A tyrosine lay midway across the binding site on the target, Glyoxalase domain-containing protein 5, on one of two helices that faced a 77-residue minibinder. All structures and outcomes here were computed rather than measured, and real binding may differ.

Target sequence: MTHSGITIKRLDHLVLTVADVAKTVQFYTNVLGMEEVTFKSTRKALKFGEQKINLHEAGKEFEPKANVPTPGSADICLIAHNHSIEDIINYLKACGVSIEEGPVERTGALGAIQSVYFRDPDKNLIEVSIY

Starting binder sequence: QSDEELVEEIARELERQGRTYQARAVRKMAKNVMEGAKRKESLSALRFLERLKKQNKKLEKKLKELIKRFSKLLKSQ

Predicted structure:
Amino acid sequence: MTHSGITIKRLDHLVLTVADVAKTVQFYTNVLGMEEVTFKSTRKALKFGEQKINLHEAGKEFEPKANVPTPGSADICLIAHNHSIEDIINYLKACGVSIEEGPVERTGALGAIQSVYFRDPDKNLIEVSIY
Amino acid sequence: QSDEELVEEIARELERQGRTYQARAVRKMAKNVMEGAKRKESLSALRFLERLKKQNKKLEKKLKELIKRFSKLLKSQ
């Protein structure tokens, strides 16, 4: 019996290319509770759970990089921990974050989720969901 | 010290910390509670303040006091 020569365990990180690193850090740490970390003396990342999002400033991307690094091109789903969807919505509204869609039911990797959609500073589509 | 003064102290410290979204949320949710928001929205605000208290050591004491005042206000309505 043979399988692929590679077995993927999990996503470790992704990279977002952003127009303004400081604004992105402020949004994700304030609104989404991620931890700002600095690595290789000057590079910024946003840590959550066992994952991180590395940040590249548009026009100053580190190599190797995405073929077409573009602010606003991402569409990501984040699973919230220890919240109701209603509390998430109320908090986002209180932060002044516009809700684009939700609450709605969607299909996550492990089954049904309740989701809310909004935009980050570069207009990336952010889905926050609970199982 | 009035409820409004306590809220503003909390919000200004959050702004000093660079937590502008959280400061806006505190001001908005506190205003809603003080203006008689429905019970569901007021409970959501209390849960937010509790989470903020657990994650902001500098503001722990002030947030504990605000939560106490709002809990009492909600019960009196």

At the start, the binder's second helix rested against target Gln26, Asn30, Tyr91, Ala94 and Cys95, while its third made mostly polar contacts around target Asp87 and Asn90. This design served as the first lead, and each trial modified the current lead.

## Trial 1

Y21W and M29Q replaced binder Tyr21, nestled among target Gln26, Phe27, Asn30, Val31 and Cys95, and binder Met29, which touched target Asn90, Tyr91 and Ala94. The complex was predicted to be far looser than with the starting design. No reliable pose emerged; an oversized ring or a newly polar side chain may have been responsible.

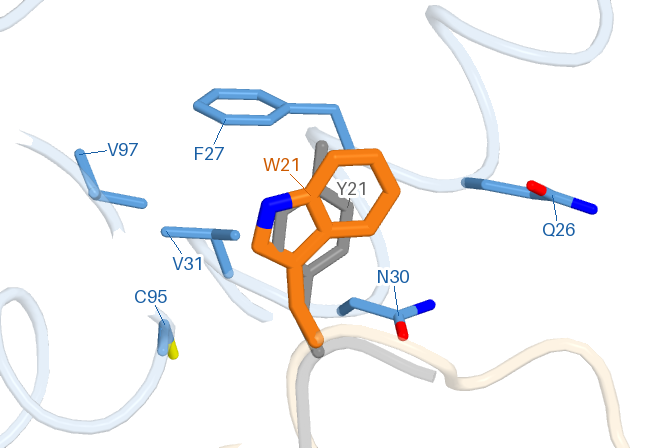
Y21W, with the old side chain gray, the new one orange, and target residues including Phe27, Val31 and Cys95 blue. Only one of the repeated predictions is pictured each time, with dashes for its possible hydrogen bonds; a bond that most other predictions lack is treated as absent in the text.

## Trial 2

G18N and K40S changed binder Gly18, a loop residue whose backbone hydrogen-bonded to target Gln26, and binder Lys40, which lacked a steady contact. The variant was predicted to bind more tightly and became the current lead. Asn18 added a hydrogen bond to target Gln26, perhaps outweighing the one lost between binder Arg24 and target Cys95, although neither substitution was tested alone.

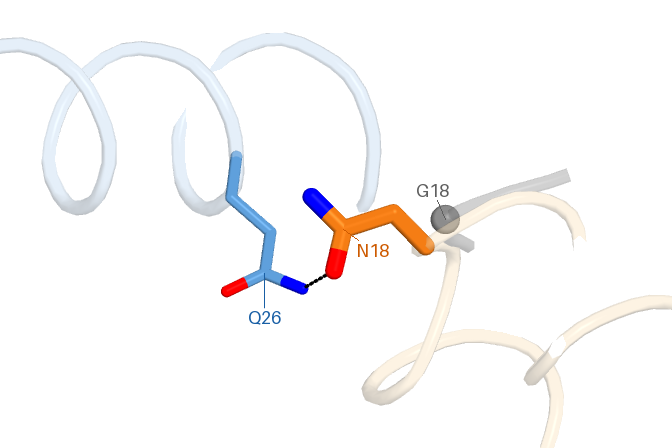
G18N beside target Gln26.

## Trial 3

R19E, Q22I, M29L and R51P altered binder Arg19 and Gln22, both against target Asn30, along with binder Met29 and Arg51, the latter hydrogen-bonded to target His83. They produced much weaker predicted binding. Glu19 and Ile22 hydrogen-bonded to target Asn30, but Leu29 reached only target Ala94, and Pro51 had no steady partner. Proline may also have distorted the third helix.

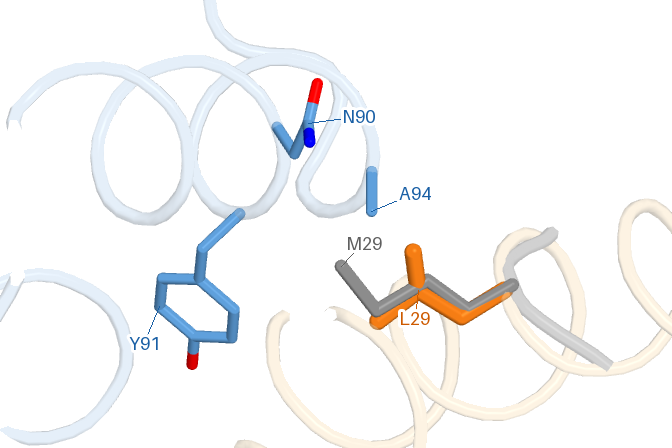
M29L with target Asn90, Tyr91 and Ala94.

## Trial 4

S44N and R51N replaced binder Ser44, hydrogen-bonded to target Asp87 and Asn90, and Arg51, the partner of target His83. The computed consequence was a large loss of affinity. Asn44 merely leaned on target Asp87 and Asn51 grazed target His83, suggesting that polarity without suitable reach and geometry was insufficient.

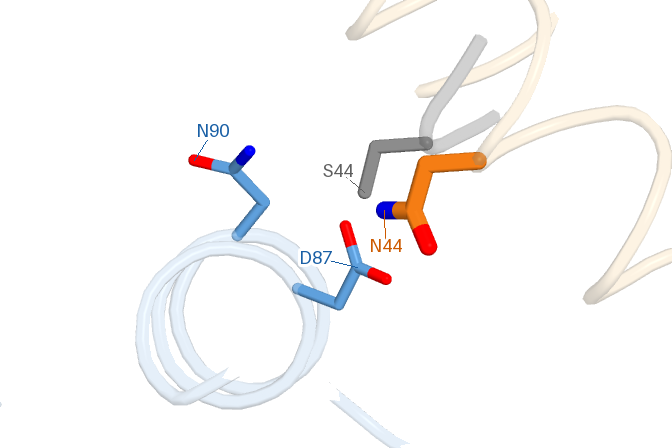
S44N with target Asp87 and Asn90.

## Trial 5

N18Y, M29A, S44H and R47F changed binder residues touching target Gln26, Tyr91, Asn90 and Asp87, respectively, the last through the Arg47 salt bridge. Together they strongly disfavored modelled binding. The binder's placement was uncertain, but phenylalanine could not have supplied the positive charge that had paired with the aspartate.

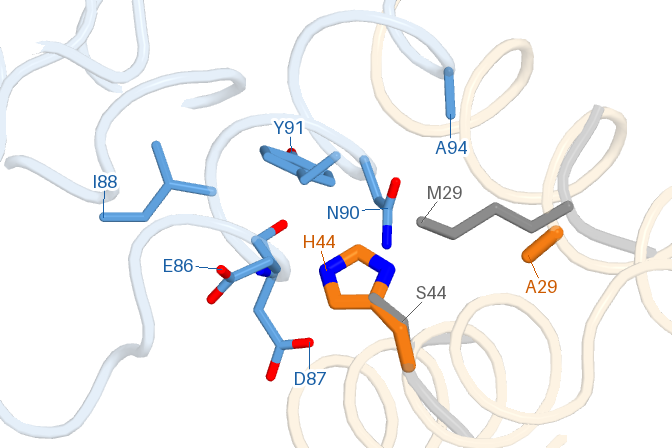
S44H and M29A laid onto the earlier pose, with target Asp87, Asn90 and Tyr91.

## Trial 6

A25Q, M29F, S44H and F48M replaced binder Ala25, Met29 and Phe48, all against target Tyr91, and the hydrogen-bonding Ser44. The complex was expected to be much looser than with the current lead. It had no dependable pose. Glutamine may have been too large where Ala25 had met the backbone of target Ala94.

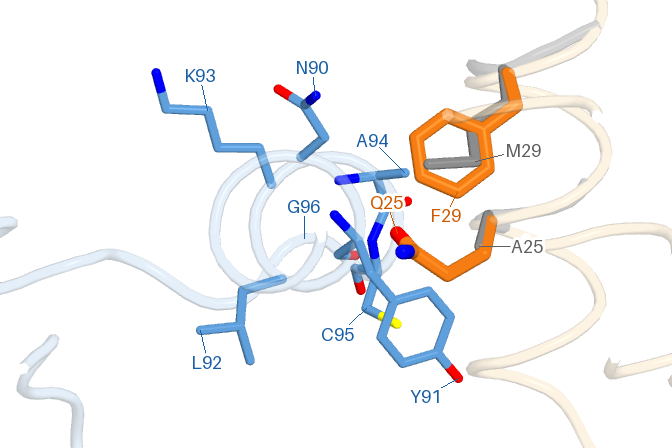
A25Q and M29F laid onto the earlier pose, with target Tyr91, Ala94 and Cys95.

## Trial 7

R19V, Q22E, R24F and M29A altered binder Arg19 and Gln22 beside target Asn30, binder Arg24 against target Cys95 and Gly96, and binder Met29 against target Tyr91. This variant was predicted to bind far less tightly. Without a trustworthy pose, the loss could not be traced to any one substitution.

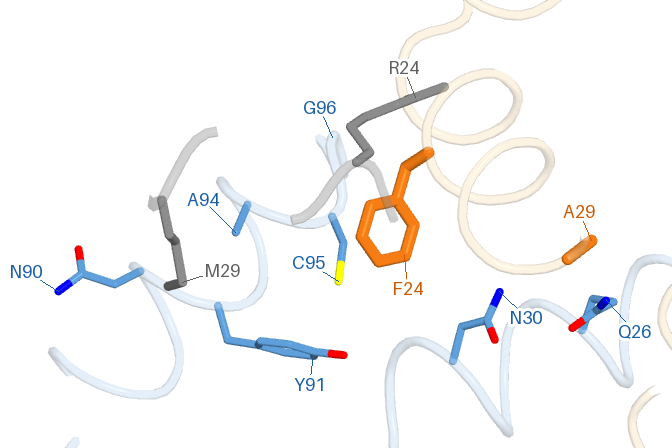
R24F and M29A with target Tyr91, Ala94, Cys95 and Gly96.

## Trial 8

T20P replaced binder Thr20, which began the second helix and hydrogen-bonded to target Gln26 and Asn30. It produced tighter predicted binding and was carried forward. Pro20 rested against target Gln26, although the threonine's hydrogen bonds and the backbone bond from binder Asn18 to that glutamine disappeared. Proline suits a helix's first turn and may have stiffened it favorably.

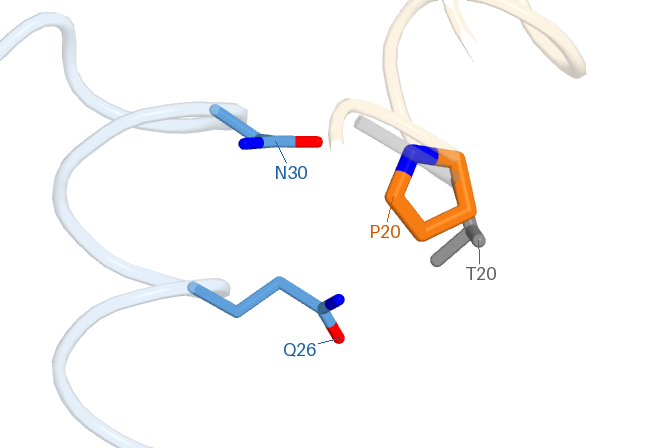
T20P with target Gln26 and Asn30.

## Trial 9

K28L changed binder Lys28, which lay against target Ala94. It made essentially no difference to computed affinity and was not kept. Leu28 preserved that contact, though some nearby packing lapsed, suggesting that the lysine's charge mattered little.

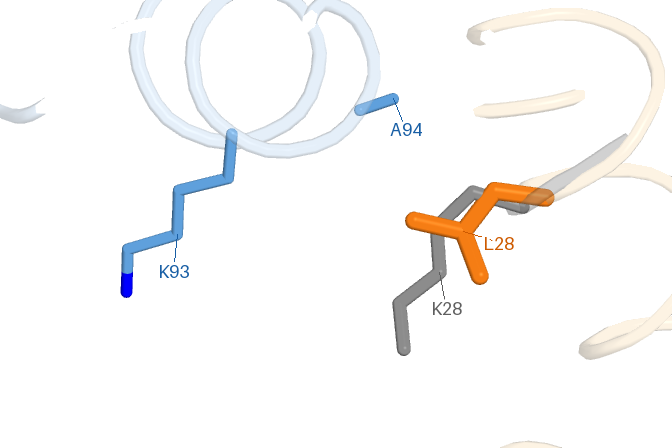
K28L beside target Lys93 and Ala94.

## Trial 10

A25G and S44V replaced binder Ala25, tucked against target Tyr91, Ala94 and Cys95, and Ser44, the partner of target Asp87 and Asn90. The pair heavily disfavored predicted binding. Gly25 only brushed target Ala94, while Val44 touched target Asn90 without hydrogen bonding. New hydrogen bonds elsewhere apparently could not make up for the missing methyl and hydroxyl groups.

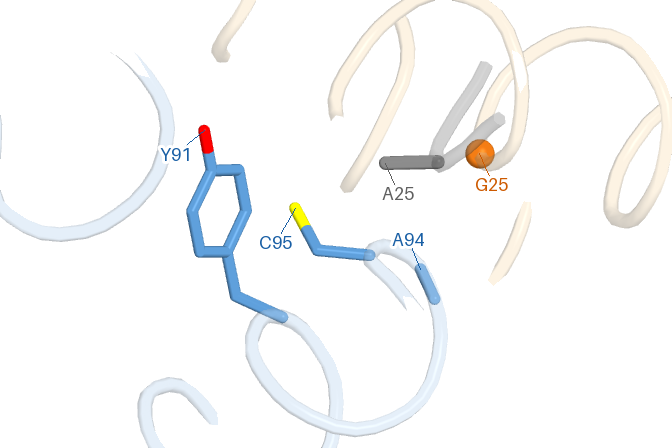
A25G with target Tyr91, Ala94 and Cys95.

## Trial 11

R24L, A25G, M29R and R47W changed second-helix residues lying along the target from Asn90 to Gly96, plus the arginine paired with target Asp87. The modelled complex was far looser than with the current lead. No pose was credible; removal of the salt bridge and disruption of nonpolar packing were both plausible causes.

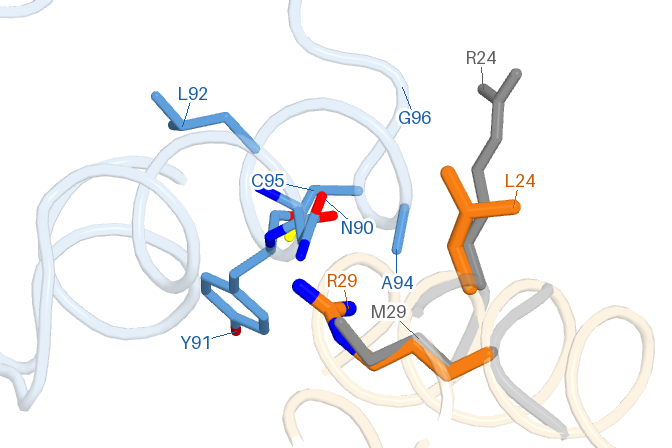
M29R and R24L laid onto the earlier pose, with target Tyr91, Ala94 and Cys95.

## Trial 12

R19L and Y21Q replaced binder Arg19, against target Asn30, and Tyr21, whose contacts by then included target Val97. The variant was expected to bind much less tightly. Leu19 still touched target Asn30, and Gln21 hydrogen-bonded to target Gln26 but missed target Phe27 and Val97. This largely nonpolar patch probably preferred the tyrosine ring.

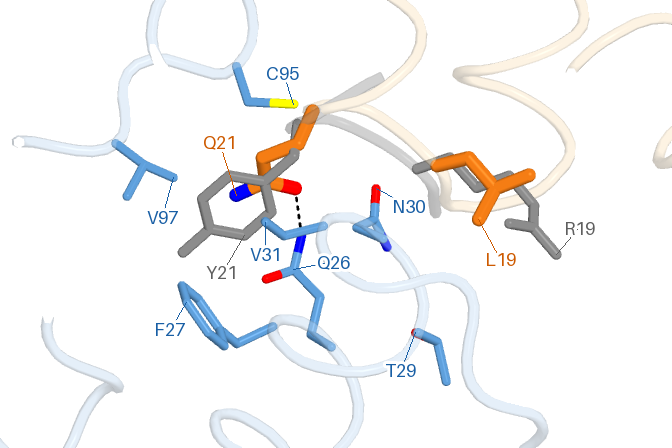
Y21Q and R19L with target Gln26, Phe27, Asn30 and Val97.

## Trial 13

R19Y and M29T altered binder Arg19, beside target Asn30, and binder Met29, which spanned target Asn90, Tyr91 and Ala94. They produced weaker computed binding. Tyr19 kept the arginine's contact, whereas the new threonine scarcely reached target Ala94 and was probably too short to cover that surface.

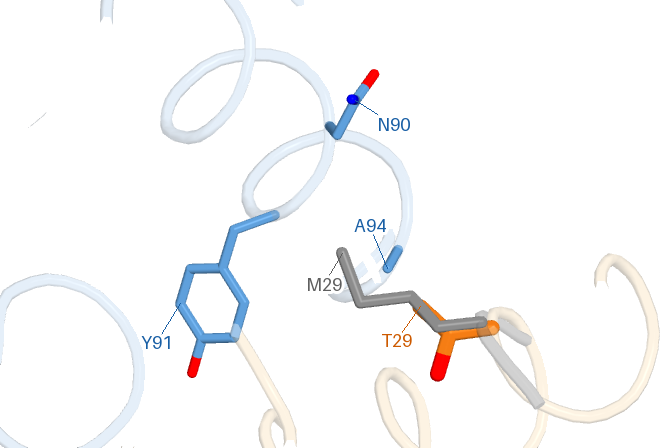
M29T with target Asn90, Tyr91 and Ala94.

## Trial 14

R19G and A25G removed binder side chains touching target Asn30 and target Tyr91, Ala94 and Cys95, respectively. The predicted result was a steep drop in affinity. Gly19 skimmed target Gln26, Gly25 retained only its backbone hydrogen bond to target Ala94, and binder Asn18, Pro20 and Tyr21 lost contacts. Added flexibility may have compounded the reduced packing.

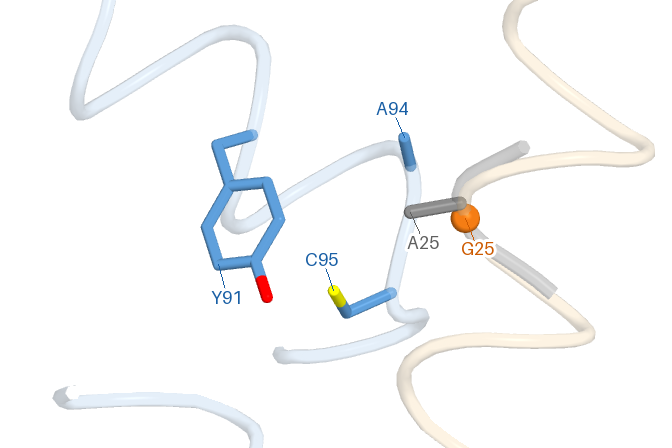
A25G beside target Tyr91, Ala94 and Cys95.

## Trial 15

D3F, K28I, M29W and K75A changed binder Lys28 and Met29, both touching target Ala94, and binder Asp3 and Lys75, which had no steady contacts. The set favored modelled binding and gave the new lead. Trp29 covered target Tyr91 and Ala94, and Ile28 grazed the latter. Binder Arg24 gained hydrogen bonds to the target backbone at Lys93 and Ala94, as did the binder Asn18 backbone with target Asn30, while binder Ala25 and Arg47 lost some packing. The broad indole may have helped, but its effect was not isolated.

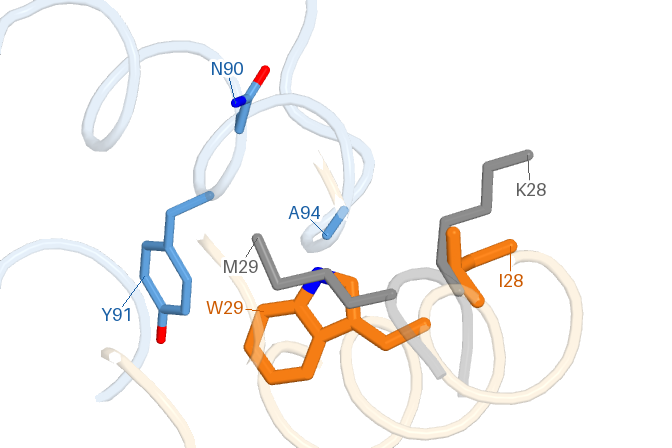
M29W and K28I with target Asn90, Tyr91 and Ala94.

## Trial 16

R19H replaced the binder's loop arginine, which lay against target Asn30. The complex was predicted to be looser than with the current lead. His19 maintained the contact, but binder Gln22 lost a hydrogen bond to the backbone of target Asn30. Arginine may therefore have helped to position its neighbors.

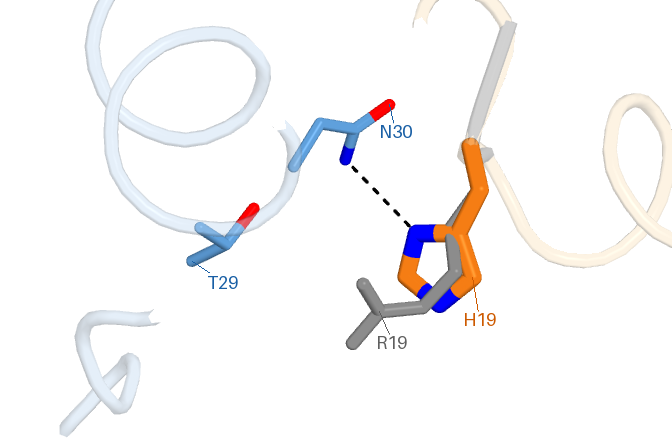
R19H with target Thr29 and Asn30.

## Trial 17

R19K and Y21D changed binder Arg19, beside target Asn30, and Tyr21, seated against target Phe27, Val31 and Cys95. The variant was computed to bind far less tightly. No reliable pose was found. A short, charged aspartate was probably ill suited to that nonpolar patch, although the lysine may have contributed.

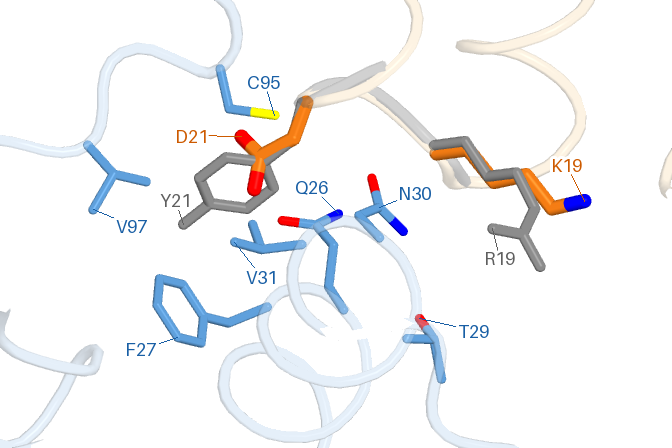
Y21D and R19K laid onto the earlier pose, with target Phe27, Asn30, Val31 and Cys95.

## The final design and the target's preferences

The best design came from trial 15 and carried D3F, G18N, T20P, K28I, M29W, K40S and K75A. It was predicted to bind far more tightly than the starting design, through a confidently modelled interface.

Final binder sequence: QSFEELVEEIARELERQNRPYQARAVRIWAKNVMEGAKRSESLSALRFLERLKKQNKKLEKKLKELIKRFSKLLASQ

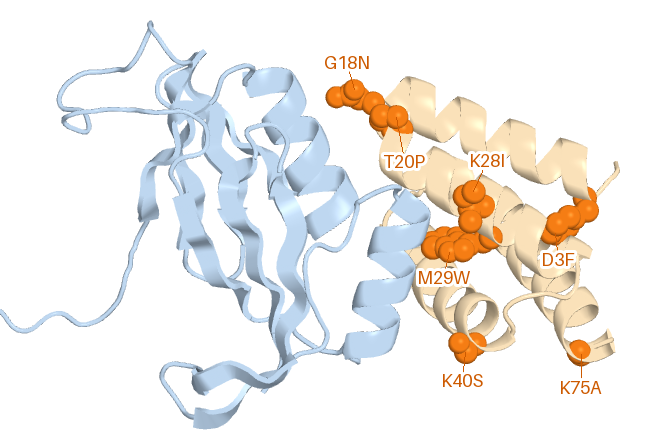
The final complex, with the target pale blue, the binder pale orange and side chains differing from the start as orange spheres.

The predictions favored a core of binder Tyr21 against target Phe27, Val31 and Cys95, a small Ala25 against target Ala94, and tryptophan or methionine at binder position 29 joining Phe48 against target Tyr91. Near target Gln26 and Asn30, they favored binder Asn18, Arg19 and Pro20, the last two supported by single substitutions. Polar contacts completed the interface: binder Arg24 with the target backbone, binder Ser44 and Arg47 with target Asp87, and binder Arg51 with target Asn82 and His83. Binder position 28 was tolerant.

Designs fared worse in prediction with tryptophan, glutamine or aspartate at binder position 21, glycine or glutamine at 25, the other residues tried at 29 (even leucine and phenylalanine), or replacements of Ser44, Arg47 or Arg51. These appeared best avoided, although each was tested only alongside other substitutions.